# Designing a minibinder against a GIY-YIG domain protein

The target was a GIY-YIG domain-containing protein from Gammaproteobacteria.

Target sequence: MTEFTVVDISWSDRIKIHYDPDQQVHGLPEADGFQRTGFYCLYGRHPVYGPDVLLYIGETKMSATGRSFRARLGEHLKGRFWYHANLSVSLGTLEEGQQLTAQAIRAVESVLIAAHKPALNCRHIDCAMPGAEQYLIRNWEFPGALQHECSGYYWR

Its site included strand residues Y19, Q24 and H26, a loop carrying R45, P47 and V48, and the stretch from K78 to A85, which contains the aromatic W82 and Y83. The 94-residue binder faced it with helices 1 and 2.

Starting binder: DEQLEDLAESFQFFLRALGHRLRNDDDIDLDDELARVLYQYFSSILRAASGDEAAEVLARIFGDVSDRVWDELARLFRDHPQLRPYLSEFRRAR

Backbone model:
């Protein structure tokens, strides 16, 4: 009998990322949700695929030391996404009471990447990481471009 | 059309951001990434428009590009063979 672990993620509505034209930098708005940790989906303009494309799926290293969305996305906006126009983000948080190891968090992230193939992710685009086959991910609230349900077993 | 105008605006955003980065950093260690982005923009514009329309759009996009940004783009074209098919359009855009 094959058993799997259900992971429920609730996604925020899209939050526009501010662009300061005078300083030419992206900045996160003052929203309460950025103090939390979890998964995130970045959307923006892609030179081939057009506007409002799912560009990147990541996680905030929700290990015991934890990093907020604000800290992690701030790094990305300076390092990797500095030249992308019209950025927005959806923040995904685990259902209350769910506890995942650091390995499980990376596995879940890899399933989300494999299932949706965001335009700018480089790893796990073909298959999820080893050990991810045990997870069934369900995406709630405002999943945007995400499927309602993603199977790690399918993307092994 | 609206797709071409949106693409042109996005490309201009990229070029302005590059100019800002160059003023604050001497070299950019993202050569392969920047060349890929240039390839994607040129191929997308030449797919969405042709002939004189594409040349006119590219001329508008590069119209207020600084000499420093232009020189960096020229270096990318020189160093990255995937950009060679677009070299004549690039040279004519300024």

All structures and binding changes here were computed by a model assessing predicted interfaces, and none was measured. Each step was compared with the parent sequence, the best design up to that point. Mutations always refer to the binder.

## Step 1

F to W at position 14 enlarged a helix 1 ring resting on target Y83. S to Y at position 44 replaced a helix 2 hydrogen bond donor to the target's P47 backbone. The variant ranked far lower and had no reliable pose. Either larger side chain may have crowded the interface.

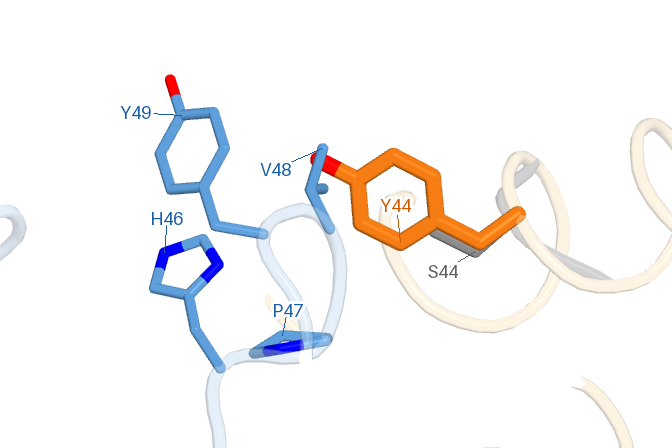
S to Y at position 44, overlaid on the parent's pose near target P47 and V48, with the old side chain gray, the new one orange and target residues blue. Here and below, any dashes link polar atoms that lie close in one sampled model; only those that persist from model to model count as bonds in the text.

## Step 2

F to R at position 14 came with R to V at position 16, whose arginine had a backbone hydrogen bond with target Q24. The pair was computed to be highly unfavorable, leaving the placement uncertain. Burying a charge beside target Y83 could be costly, and valine is a poor helix former.

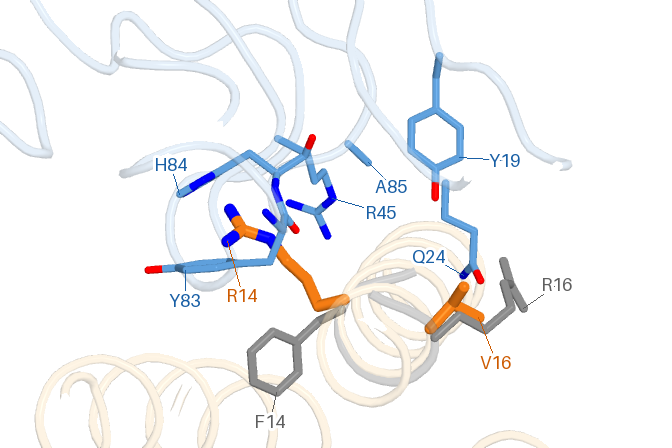
F to R at position 14 and R to V at position 16, overlaid on the parent's pose near target Q24 and Y83.

## Step 3

Q to R at position 3 and S to A at position 43 changed residues in helices 1 and 2 that had no stable target contact. The variant ranked higher and became the parent sequence. Neither replacement made a stable contact, so the interface did not explain the gain, although alanine may have steadied its helix.

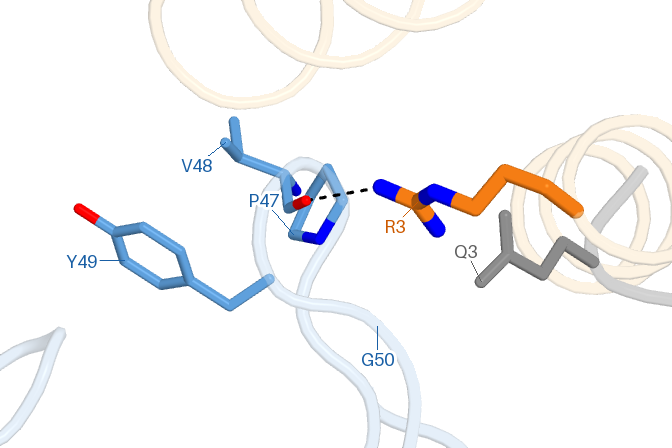
Q to R at position 3, with target P47 through G50.

## Step 4

R to N at position 3 altered a residue without lasting contacts, while R to F at position 16 replaced the hydrogen bond partner of target Q24. The modelled interface deteriorated. F16 packed against target Y19 and Q24, but its predecessor's bond was gone, as was the one from binder H20 to the target's Q23 backbone. Extra packing apparently did not make up for what the two mutations cost.

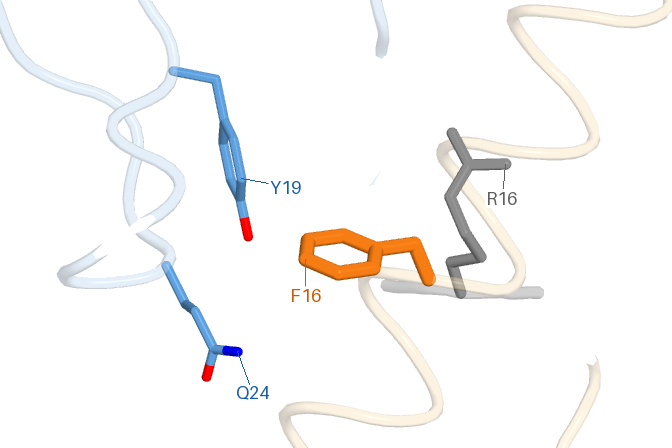
R to F at position 16, with target Y19 and Q24.

## Step 5

F to L at position 13 removed a helix 1 ring nestled among target Y19, Y83, H84 and A85. L to I at position 18 changed a residue that only grazed target W82. This design underperformed badly in silico, with no dependable pose. Leucine probably could not reproduce the ring's broad, flat packing.

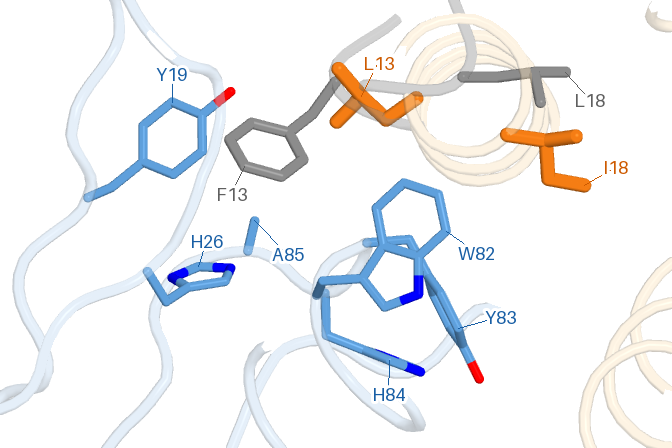
F to L at position 13 and L to I at position 18, with target Y19, H26 and W82 through A85.

## Step 6

In helix 2, Y to K at position 41 and S to Q at position 44 replaced residues that respectively packed on target P47 and hydrogen bonded to its backbone. The ranking fell sharply, and the model could not settle on a complex. Aromatic rings stack well on proline, and long polar side chains may have been poor substitutes for this ring and short donor.

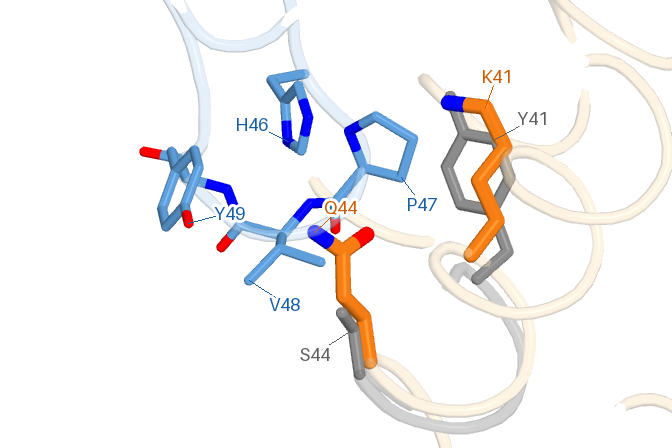
Y to K at position 41 and S to Q at position 44, overlaid on the parent's pose near target P47.

## Step 7

F to M at position 14 and L to M at position 34 changed residues lying against target Y83 and W82, respectively. The modelled interface improved, and both mutations were carried forward. M14 still packed on target Y83, and M34 reached both rings from helix 2, although binder E33 lost its hydrogen bond to target Y83. Flexible, sulfur-bearing methionine plausibly molded itself to this aromatic surface.

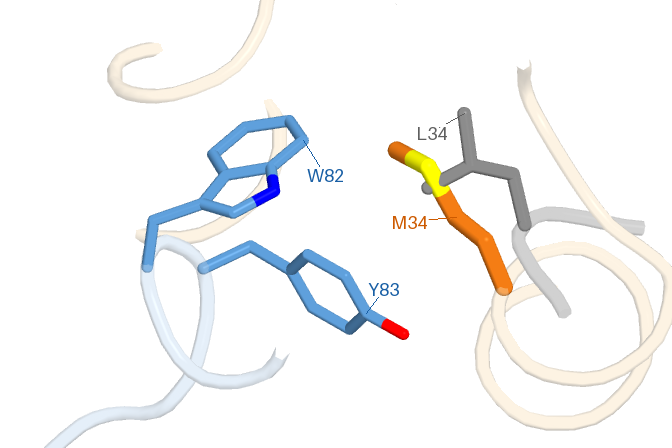
L to M at position 34, with target W82 and Y83.

## Step 8

S to G at position 10 removed a helix 1 hydroxyl that hydrogen bonded to target R45. D to G at position 25 changed a loop residue with no stable target contact. The variant strongly outperformed the parent sequence in silico and replaced it.

G10 only brushed target R45, which now formed a salt bridge with binder E9. Binder D6 gained packing on target P51, and binder V37 on target P47, while binder L18 eased away from target W82. Removing the serine may have let the arginine reach a charged partner, but the loop glycine could also have helped by relieving strain.

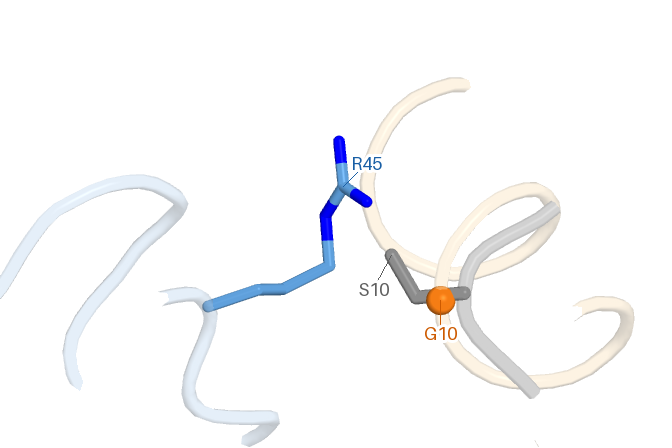
S to G at position 10, with target R45.

## Step 9

H to G at position 20 removed a helix 1 side chain that hydrogen bonded to target Q24 and the Q23 backbone. D to R at position 79 reversed a charge in helix 4, off the interface. The ranking was essentially unchanged, so the parent sequence stayed. G20 scarcely reached target Q24, suggesting that the histidine's bonds were dispensable, unless R79 offset their loss.

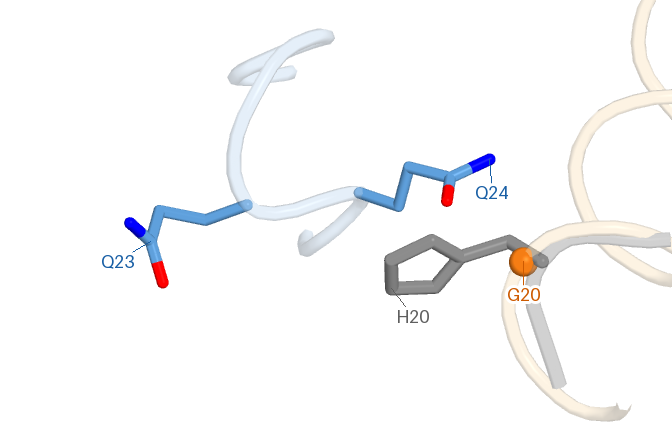
H to G at position 20, with target Q23 and Q24.

## Step 10

D to E at position 52 and D to E at position 71 lengthened acidic residues in helices 3 and 4, neither in steady contact with the target. The pair was computed to be about neutral and was not kept. Both glutamates preserved the charge and stayed off the interface, which probably explained the result.

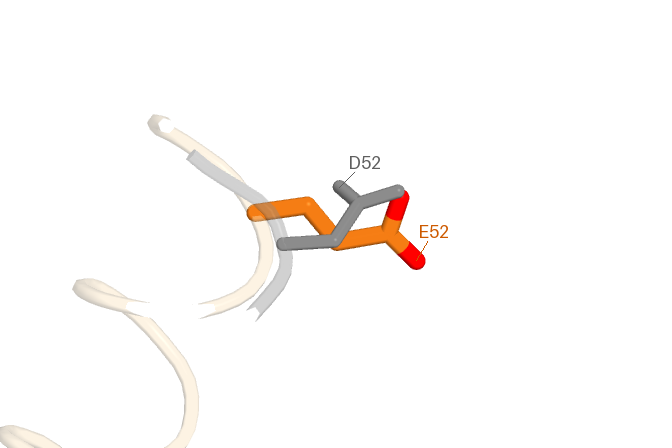
D to E at position 52, with no target residue close enough to be drawn.

## Step 11

H to Y at position 20 replaced the histidine bonded to target Q23 and Q24, and M to E at position 34 replaced the methionine spanning target W82 and Y83. The variant ranked lower. Y20 packed on target Q24 and W82. E34 hydrogen bonded to the target's R80 backbone but left W82, and binder V37 lost target Y83. Despite a new salt bridge from binder D31 to target R80, the aromatic patch seemed to prefer nonpolar cover.

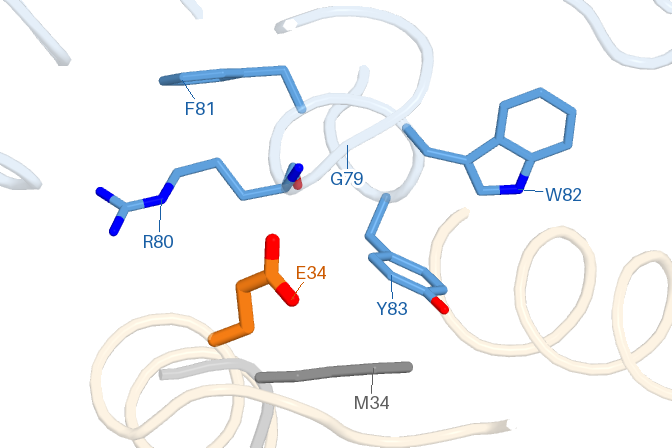
M to E at position 34, with target G79 through Y83.

## Step 12

R to G at position 21 removed a helix 1 side chain that lay against target W82 and hydrogen bonded to the K78 backbone. Y to K at position 41 removed the ring on target P47. The combination was computed to be very unfavorable, and no trustworthy pose emerged. Two separate parts of the site may have lost their support at once.

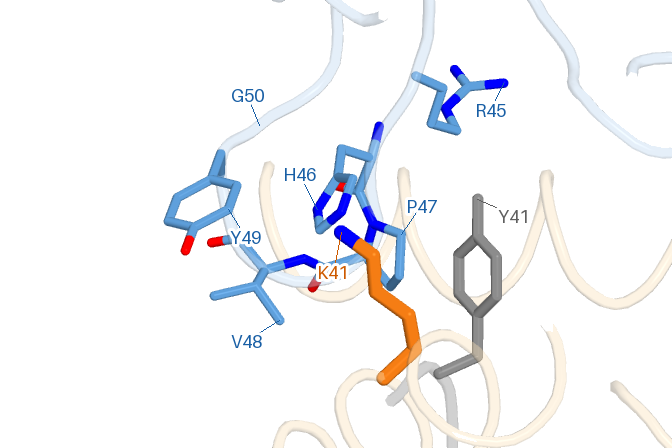
Y to K at position 41, overlaid on the parent's pose near target R45 through G50.

## Step 13

Q to V at position 40 shortened a helix 2 residue touching target P47 and V48, alongside Y to M at position 41, another neighbor of that proline. The design ranked much lower, with its binding mode unresolved. Nonpolar character alone seemed insufficient here, perhaps because the loop needed glutamine's reach or tyrosine's flat face.

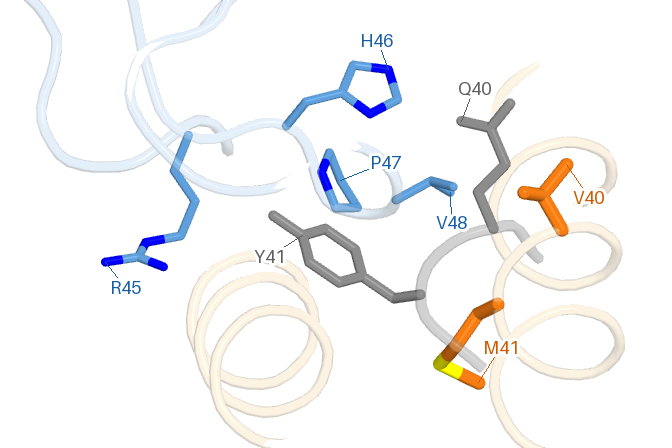
Q to V at position 40 and Y to M at position 41, with target R45 through V48.

## Step 14

A to P at position 17 changed a small helix 1 residue tucked against target W82 and Y83. R to D at position 21 replaced the arginine contacting target K78 and W82. The modelled interface deteriorated severely, and no pose was convincing. Proline likely disrupted the helix, and aspartate could not supply arginine's length or hydrogen bond donors.

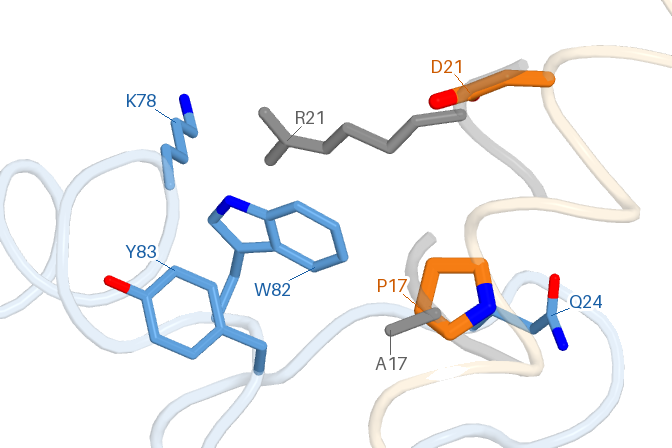
A to P at position 17 and R to D at position 21, with target Q24, K78, W82 and Y83.

## Step 15

R to L at position 3 and L to F at position 18 replaced residues with only glancing contacts, the first with target P47 and V48 and the second with target W82. In silico, the variant underperformed by a wide margin. L3 made no stable contact, while F18 packed on target Y83. The contacts did not explain so large a drop, though the added ring may have strained nearby packing.

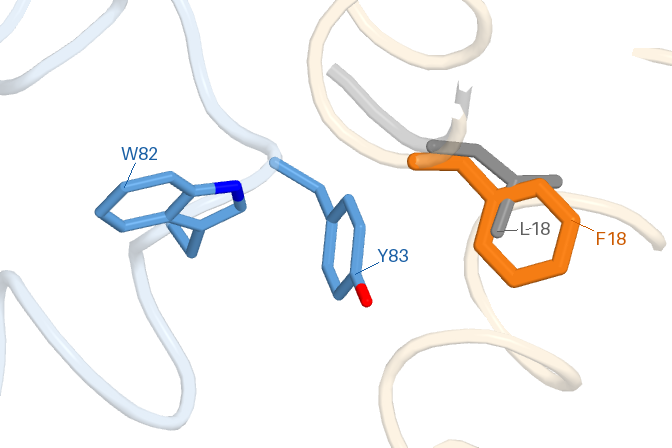
L to F at position 18, with target W82 and Y83.

## Step 16

D to N at position 6 neutralized a helix 1 residue that formed a salt bridge with target R45. F to Y at position 13 added a hydroxyl to the ring among target Y19, H26 and Y83 through A85. The result was computed to be unfavorable. N6 had only a backbone hydrogen bond with target R45, Y13 lost target H26, and binder R16 and H20 lost bonds to target Q24 and Q23, respectively. The missing charge, a poorer ring fit or both could have been responsible.

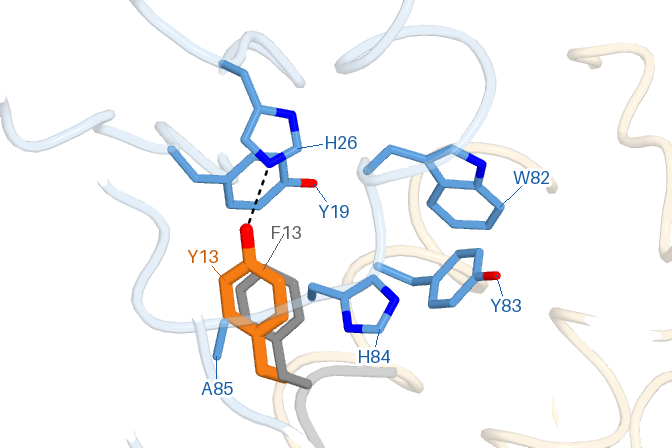
F to Y at position 13, with target Y19, H26 and W82 through A85.

## Step 17

L to Q at position 7 made a helix 1 contact with target P47 polar, and F to I at position 13 replaced the ring lodged between target Y19 and Y83. The variant ranked far below the parent sequence and could not be placed reliably. Both mutations probably weakened nonpolar packing.

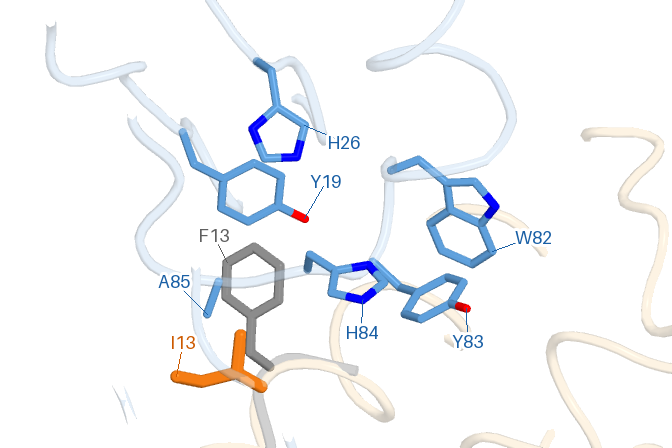
F to I at position 13, with target Y19, H26 and W82 through A85.

## The final design

The best design came from step 8. It carried R3, G10, M14, G25, M34 and A43, ranked far above the start and had a confidently predicted interface.

Final binder: DERLEDLAEGFQFMLRALGHRLRNGDDIDLDDEMARVLYQYFASILRAASGDEAAEVLARIFGDVSDRVWDELARLFRDHPQLRPYLSEFRRAR

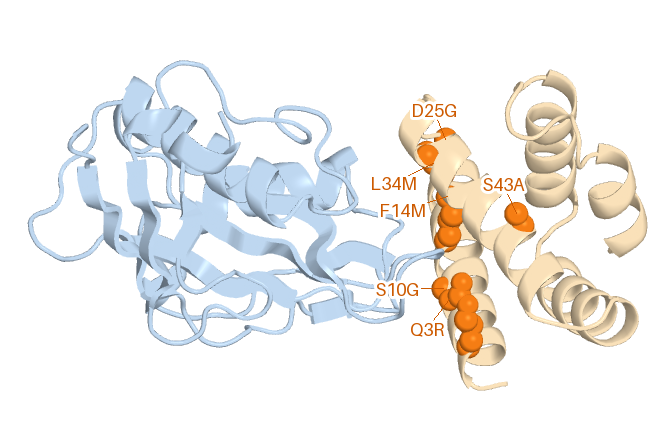
The final complex, with the target pale blue, the binder pale orange and side chains that differ from the start as orange spheres.

## What the predictions favor

Mutations came in pairs, so individual preferences remain inferences. On the target's aromatic surface, the predictions favor phenylalanine at binder position 13, small alanine at 17 and flexible methionines at 14 and 34. Binder V37 adds nonpolar packing, and R21 supplies a long side chain that covers target W82 and reaches the K78 backbone.

Around target P47, they favor binder L7, Q40 and aromatic Y41, with short S44 bonding to the backbone. Target R45 appears best served by acidic residues at binder positions 6 and 9, with glycine at 10. Near target Q24, binder R16 seems worth keeping, whereas H20 looks more expendable.

The predictions argue against replacing binder F13 or Y41, putting charge at 14 or 34, adding bulk at 14, 18 or 44, and placing proline in helix 1. Added contacts alone did not ensure stronger predicted binding.